Designing a minibinder against phenyloxazoline synthase MbtB

The surface to cover on our target, phenyloxazoline synthase MbtB from an unclassified Streptomyces, is a largely hydrophobic strand flanked by helices, with charged residues around the rim. A 77-residue minibinder pairs its own strand with that one and lays a helix on either side.

Target sequence, possibly a single domain: MAPNTESSPWIRRYNPAADARVRLLCLPHAGGSASFYLPLSRELGPGIDVLTVQYPGRQDRRHEPCIDSITGLADALVEEVLPWADRPLVPV

Starting binder: GPGTLPIDHVAVILIALPGEDQEYDYRILRAVERRLRRRVRGRPRVHVLLLILPPRPTPEAVERMVRRVRRFIAENV

Predicted complex (target, then binder):
């Protein structure tokens, strides 16, 4: 299954769960990609919304420079994750 | 209001493979954890799991991964 990337190139949802009360954020291992988590996404049932992460420089993001610092990567990732973990965003 | 209501729980997991890269994996997981806990303070509860699995998952290994993640969620959520 192709992931849904319409809201962010960082966040991939292979099996979105509309009624979830839990969001599961899956970080790839070093050198890994979001697709590593496809089996997990398929096997977790409703109630858990699985969000897998695709870092710049990986697979379909290979045209983007890698972020080579842990601080830089974490800063960038958290900004993309907050709408999924925080209060609803007010449209600007 | 507009947008999605906040959820109750955010779990952050990283499934690491054996090898030298595990130190990097731990560091990025910790960095993300610290930032999330600071930013979402008190609304969703944040939970963290690091698992180490074999690099080539068999169907058995995938099943174990799913069970371990489900247990983690059941215990923390």
């Amino acid at each position: 299954m192709a992931p849904n990337t319409e809201s962010s190139p960082w966040i991939r949802r292979y099996n979105p769960a509309a009624d979830a009360r839990v969001r599961l954020l899956c970080l790839p291992h070093a050198g890994g990609s979001a697709s590593f988590y496809l089996p997990l996404s398929r096997e977790l049932g409703p109630g858990i919304d699985v969000l897998t992460v695709q870092y710049p420089g990986r697979q379909d993001r290979r045209h983007e420079p890698c972020i080579d610092s842990i601080t830089g990567l974490a800063d960038a990732l958290v900004e993309e994750v907050l709408p999924w973990a925080d209060r609803p965003l007010v449209p600007v | 209001g507009p947008g999605t209501l906040p959820i109750d729980h955010v779990a952050v997991i990283l499934i690491a493979l054996p090898g030298e890269d595990q130190e990097y994996d731990y560091r990025i997981l910790r960095a993300v954890e610290r930032r999330l806990r600071r930013r979402v303070r008190g609304r969703p509860r944040v939970h963290v799991l690091l698992l180490i699995l074999p690099p080539r998952p068999t169907p058995e290994a995938v099943e174990r991964m799913v069970r371990r993640v489900r247990r983690f969620i059941a215990e923390n959520v």

All structures and outcomes here are computed predictions, not measurements. Each mutant is made from the current lead, initially the starting binder, and compared with it. Replacements are always in the binder, and three-letter names denote target residues unless marked otherwise.

1. Q: Take proline 2 to glutamine and aspartate 8 to glutamate. The proline has no stable contact, and the aspartate pairs backbones with Arg21. Is this mutant predicted to bind more tightly? A: No, about as tightly, so the lead stays. The pairing persists, probably because it needs no particular side chain.

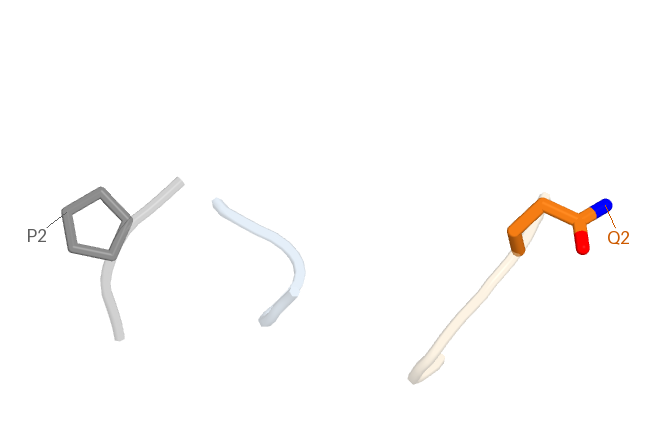
Proline 2 to glutamine, with the old binder overlaid on the new pose, old side chain gray and new orange; target residues, otherwise blue, are too distant to appear. Only one of the repeated predictions is pictured each time, with dashes for its possible hydrogen bonds; the text counts only contacts that most of the models share.

2. Q: Leucine 5 lacks a steady partner, while leucine 14 touches Leu27 and His29. Do leucine 5 to phenylalanine and leucine 14 to isoleucine sacrifice predicted strength? A: No, strength is roughly preserved, and the lead stands. Phenylalanine reaches Asp19, and isoleucine keeps both partners, suggesting that either aliphatic shape fits.

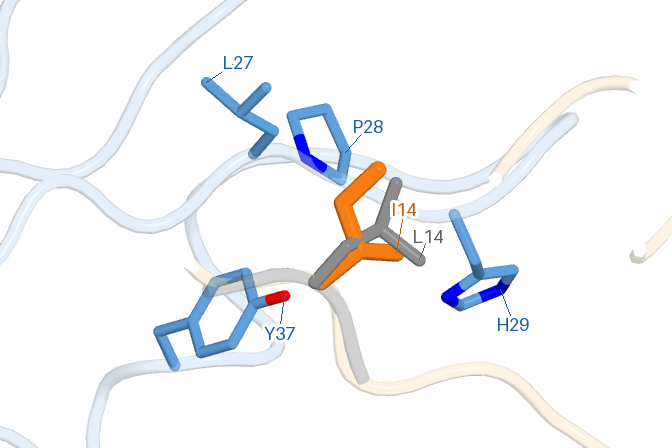
Leucine 14 to isoleucine, near Leu27 and His29.

3. Q: Isoleucine 13 touches Leu24 and Cys26 and pairs with Leu25 and Leu27, aspartate 25 meets His29 and Ala30, and leucine 29 grazes Leu27. How does a mutant with isoleucine 13 to tryptophan, aspartate 25 to tyrosine and leucine 29 to tyrosine fare? A: Far worse in the prediction. Both tyrosines make hydrogen bonds, but the binder shifts and position 13 comes unpaired, perhaps because tryptophan is too bulky.

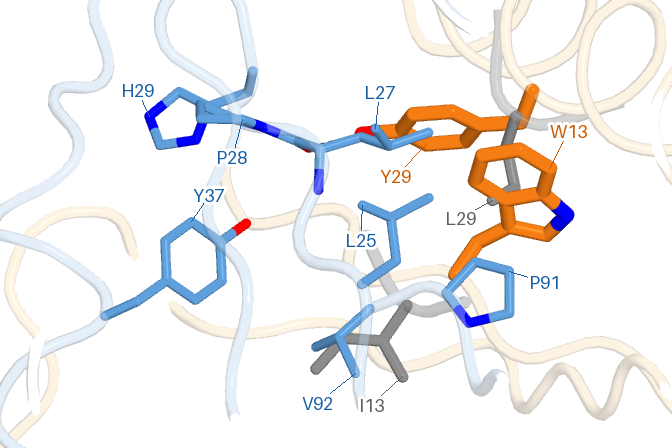
Isoleucine 13 to tryptophan and leucine 29 to tyrosine, near Leu25, Leu27 and Val92.

4. Q: Isoleucine 7 rests against Arg21 and Arg23, and valine 40 against Ala85. With isoleucine 7 to valine and valine 40 to leucine, is the binder expected to hold on as well? A: Yes, and even better, making this the current lead. Valine adds Val22 and a backbone hydrogen bond to Arg87, while the longer leucine adds Leu82 and Asp86. Either could explain the gain.

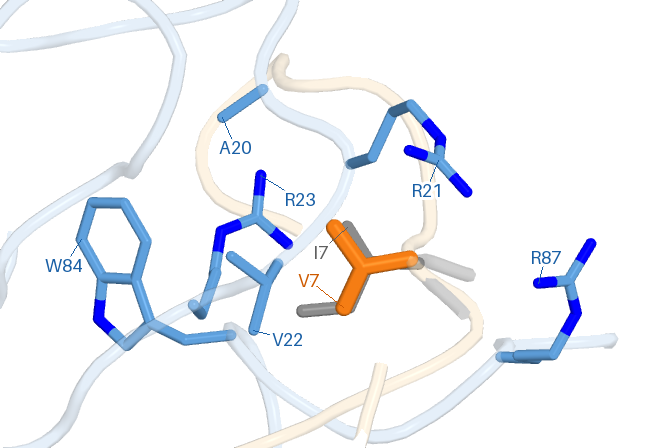
Isoleucine 7 to valine, near Arg21, Val22, Arg23 and Arg87.

5. Q: Consider valine 7 to isoleucine, valine 32 to methionine and arginine 35 to asparagine. The first valine lies along Arg21 to Arg23, the second meets Leu27 and Ala74, and the arginine forms a salt bridge with Asp75. Is predicted affinity gained or lost? A: Much is lost. The binder moves, position 7 disengages, and methionine meets Leu77, Val78 and Val81 instead. Asparagine hydrogen-bonds to Asp75, plausibly a poor substitute for paired charges.

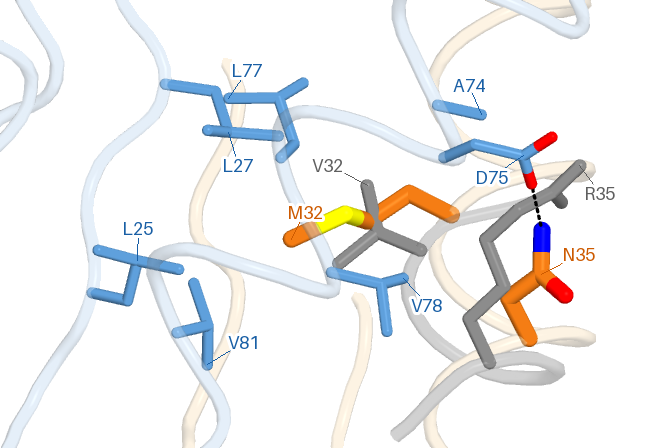
Valine 32 to methionine and arginine 35 to asparagine, near Asp75 and Val78.

6. Q: Histidine 9 touches Val22 and pairs with Arg23, aspartate 25 hydrogen-bonds to the Ala30 backbone, and arginine 43 grazes Arg87. Do histidine 9 to aspartate, aspartate 25 to alanine and arginine 43 to glutamate tighten modelled binding? A: No, they loosen it. Position 9 stays paired, but alanine loses contact, so the missing polar anchor may be responsible.

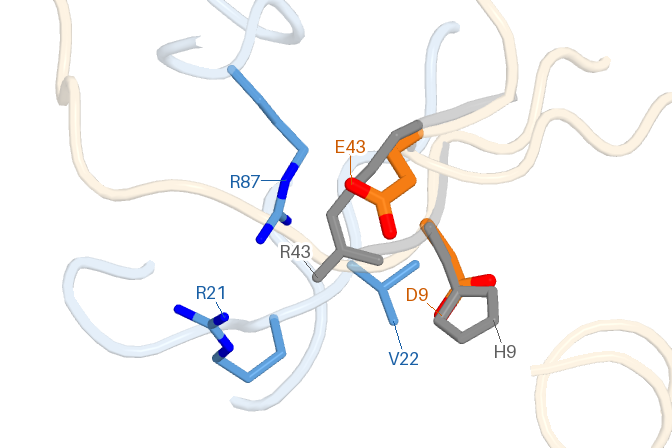
Histidine 9 to aspartate and arginine 43 to glutamate, near Arg21, Val22 and Arg87.

7. Q: Isoleucine 13 pairs with the target strand, arginine 39 bridges to Glu79, and methionine 65 now has no stable partner. Do isoleucine 13 to tyrosine, arginine 39 to phenylalanine and methionine 65 to glutamine sacrifice predicted strength? A: Yes, a great deal. The binder shifts, tyrosine merely brushes Leu24, and the salt bridge disappears. Strand crowding and lost charge may both contribute.

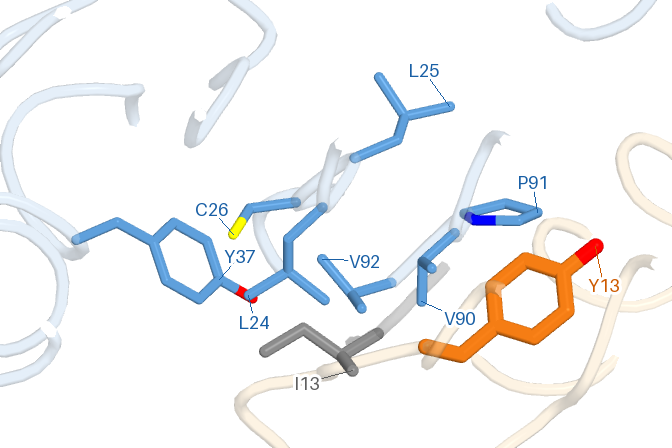
Isoleucine 13 to tyrosine, near Leu24, Leu25 and Cys26.

8. Q: Threonine 4 touches Ala18 and hydrogen-bonds to Arg23, while isoleucine 15 lies against Phe36 and Tyr37. How do threonine 4 to glycine and isoleucine 15 to valine fare? A: About equally in the model, leaving the lead unchanged. Valine keeps both aromatic partners, and new backbone hydrogen bonds from the binder's tail may offset the lost threonine.

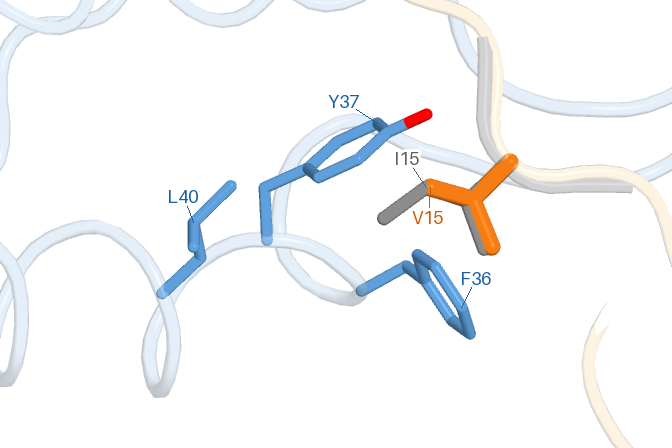
Isoleucine 15 to valine, near Phe36, Tyr37 and Leu40.

9. Q: Valine 32 sits against Leu27 and Ala74, and arginine 43 skims Arg87. After valine 32 to proline and arginine 43 to phenylalanine, is the predicted hold as good? A: No, it is far weaker. Phenylalanine gains neighbours, including Leu82 and Pro88, but the binder shifts and position 32 meets Ile70 instead. Proline, lacking an amide hydrogen, probably distorts the helix.

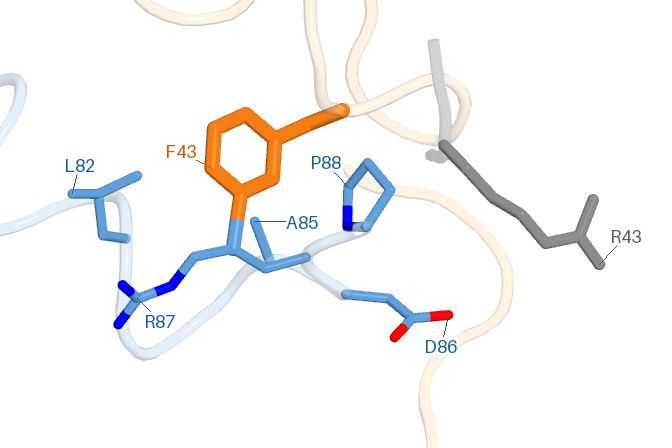
Arginine 43 to phenylalanine, near Leu82, Arg87 and Pro88.

10. Q: Take valine 7 to isoleucine, leucine 17 to alanine and leucine 40 to valine, whose present partners include Arg87, His29 and Leu82, respectively. Does the mutant gain or lose computed affinity? A: It loses affinity. The Arg87 hydrogen bond goes, alanine disengages, and valine hardly reaches Leu82 or Ala85. Shorter side chains likely leave gaps.

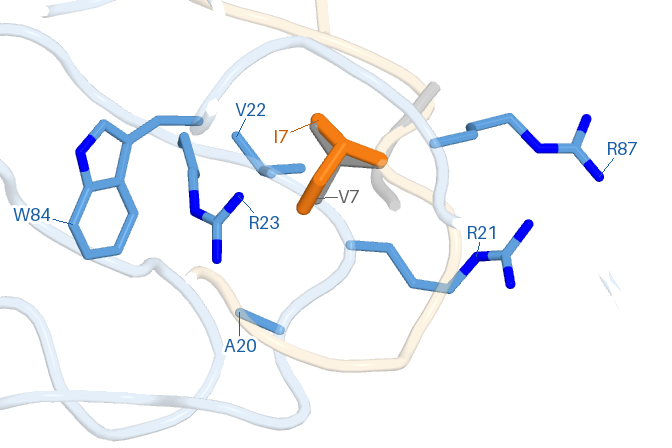
Valine 7 to isoleucine, near Arg21, Arg23 and Arg87.

11. Q: Valine 10 touches Ala85, isoleucine 13 touches Leu24 and Cys26, and proline 55 has no steady contact. Do valine 10 to leucine, isoleucine 13 to valine and proline 55 to alanine give tighter predicted binding? A: Yes, and this becomes the current lead. Leucine meets Arg23, valine gives up Cys26 but stays paired, and binder Pro57 reaches Phe36. The strand may sit better, though no replacement is tested alone.

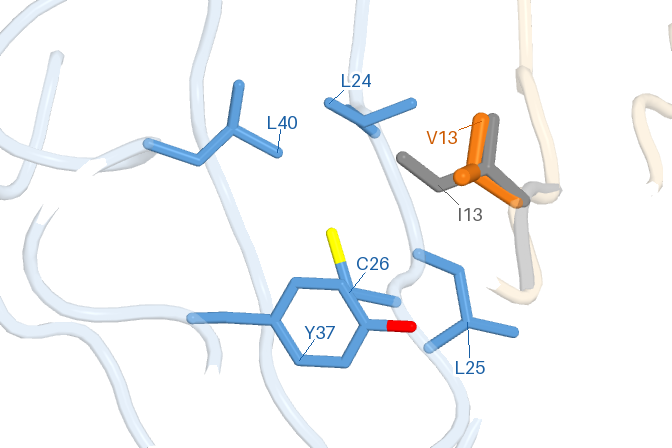
Isoleucine 13 to valine, near Leu24, Leu25 and Cys26.

12. Q: Leucine 14 covers Leu27 and His29, leucine 36 meets Val78, and isoleucine 73 meets Ile48. Do leucine 14 to serine, leucine 36 to isoleucine and isoleucine 73 to leucine sacrifice modelled strength? A: Yes, strength falls. Position 73 keeps its partner, but the other two make only glancing contacts, suggesting poorer hydrophobic burial.

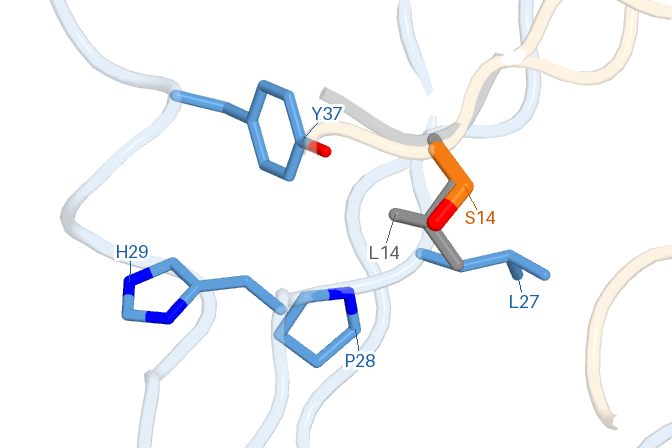
Leucine 14 to serine, near Leu27, His29 and Tyr37.

13. Q: Alanine 11 pairs with Arg23 and Leu25, leucine 14 touches Leu27 and His29, and valine 66 touches Leu40 and Glu43. How do alanine 11 to tyrosine, leucine 14 to isoleucine and valine 66 to threonine fare? A: Worse, by prediction. Those contacts survive, but binder His9 unpairs from Arg23. Since isoleucine was tolerated earlier, tyrosine's bulk or threonine's polarity seems the likelier cause.

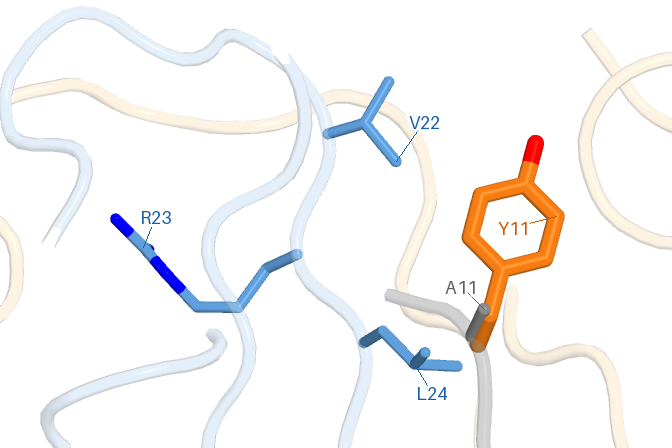
Alanine 11 to tyrosine, near Val22, Arg23 and Leu24.

14. Q: The backbone of leucine 5 hydrogen-bonds to Arg23, and isoleucine 15 meets Phe36 and Tyr37. With leucine 5 to asparagine and isoleucine 15 to tryptophan, is the binder expected to hold on as well? A: No, less well. Both positions keep their partners, and although binder Ala11 loses Leu24, the contacts offer no clear explanation.

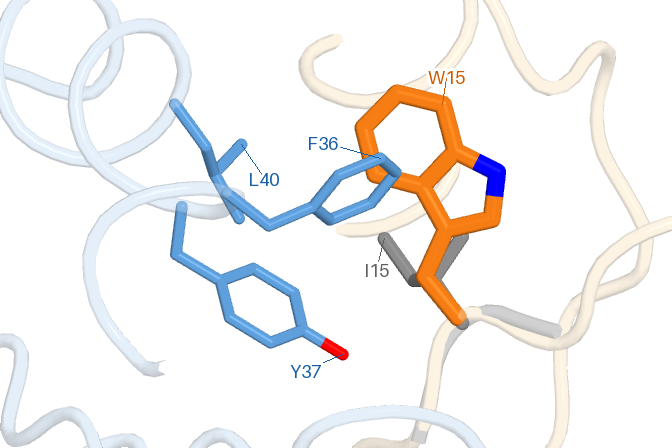
Isoleucine 15 to tryptophan, near Phe36, Tyr37 and Leu40.

15. Q: Histidine 9 pairs with Arg23, aspartate 21 brushes Ala30, and valine 32 touches Leu27 and Ala74. Do histidine 9 to lysine, aspartate 21 to tryptophan and valine 32 to aspartate raise or lower predicted affinity? A: They lower it sharply. Tryptophan settles against His29 and Ala30, but the binder shifts and position 32 moves to Ile70. Its former hydrophobic site probably rejects charge.

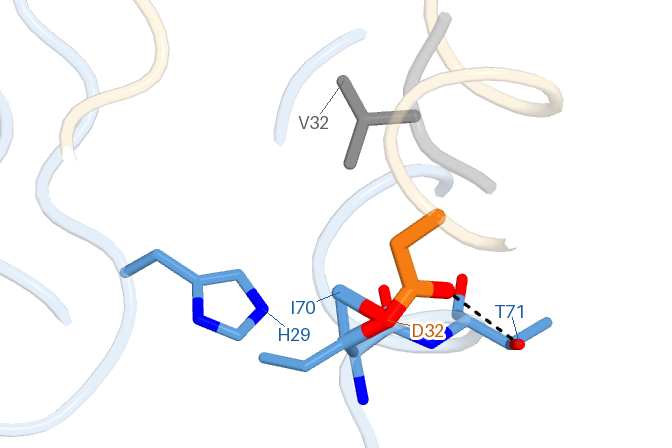
Valine 32 to aspartate, near His29, Ile70 and Thr71, with the old binder overlaid on the new pose.

16. Q: Aspartate 8 grazes Arg21, isoleucine 28 fits against Ile70, Leu73 and Ala74, and arginine 35 bridges to Asp75. Do aspartate 8 to tyrosine, isoleucine 28 to methionine and arginine 35 to glutamate tighten computed binding? A: No, they weaken it greatly. Tyrosine gains contacts in a shifted pose, but methionine scarcely engages, and glutamate presumably repels Asp75.

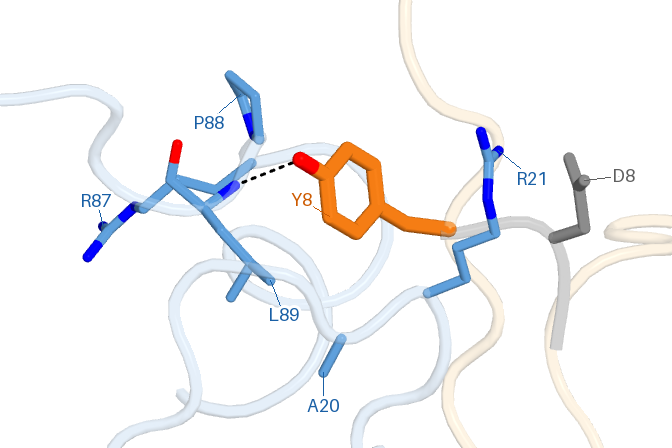
Aspartate 8 to tyrosine, near Arg21, Pro88 and Leu89.

17. Q: Consider leucine 10 to lysine, arginine 35 to isoleucine and leucine 36 to phenylalanine, whose present partners include Arg23, Asp75 and Val78, respectively. Is predicted strength sacrificed? A: Yes, heavily. The binder repositions, with lysine pairing through its backbone and phenylalanine adding Val81. The Asp75 salt bridge is again absent, a likely contributor.

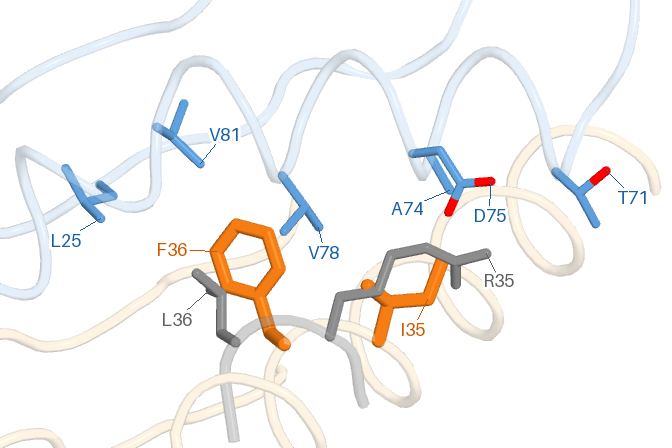
Arginine 35 to isoleucine and leucine 36 to phenylalanine, near Asp75, Val78 and Val81.

18. Q: Histidine 9 and leucine 10 contact Arg23, and isoleucine 15 contacts Phe36 and Tyr37. After histidine 9 to serine, leucine 10 to valine and isoleucine 15 to leucine, is the modelled hold as good? A: No, it is weaker. Position 10 returns to Ala85, binder Ala11 loses Leu24, and position 15 keeps its partners. The cause is unclear, though leucine lacks the beta-branching that suits strands.

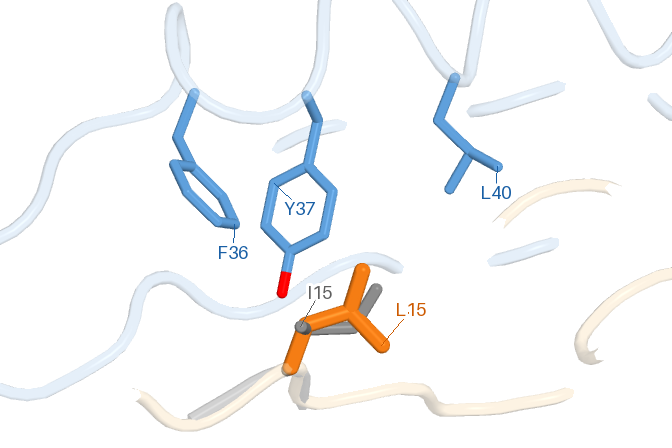
Isoleucine 15 to leucine, near Phe36, Tyr37 and Leu40.

The best design is mutant 11, whose interface is confidently predicted. It carries isoleucine 7 to valine, valine 10 to leucine, isoleucine 13 to valine, valine 40 to leucine and proline 55 to alanine.

Final binder: GPGTLPVDHLAVVLIALPGEDQEYDYRILRAVERRLRRRLRGRPRVHVLLLILPARPTPEAVERMVRRVRRFIAENV

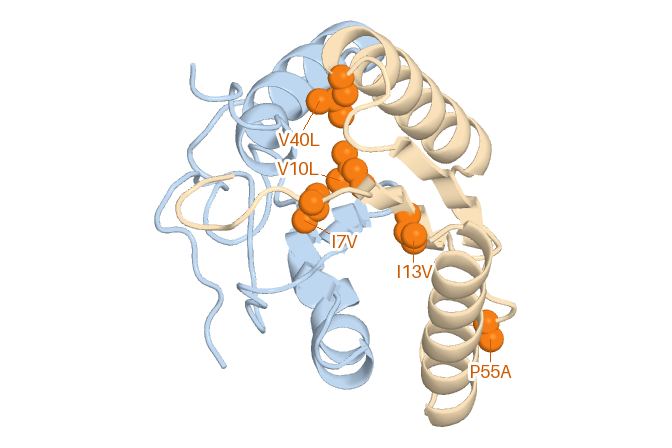
The final complex, with the target pale blue, the binder pale orange and side chains changed from the start as orange spheres.

What does this target want? Because the replacements come in groups, each preference is an inference. The predictions favor a binder strand paired through positions 9, 11 and 13 with Arg23, Leu25 and Leu27. They favor a small residue at 11, valine or isoleucine at 13 and 15, and leucine or isoleucine at 14. Valine at 7 and leucines at 10 and 40 accompany the gains.

Along the binder's first helix, they favor aliphatic residues at 28, 32 and 36, framed by aspartate 25 against Ala30 and arginines 35 and 39 against Asp75 and Glu79. The second helix adds hydrophobic cover over Leu40, Leu44 and Ile48. The predictions most disfavor mutants with aromatics at 13, with methionine, proline or aspartate at 32, or without arginine 35, even when new contacts form elsewhere.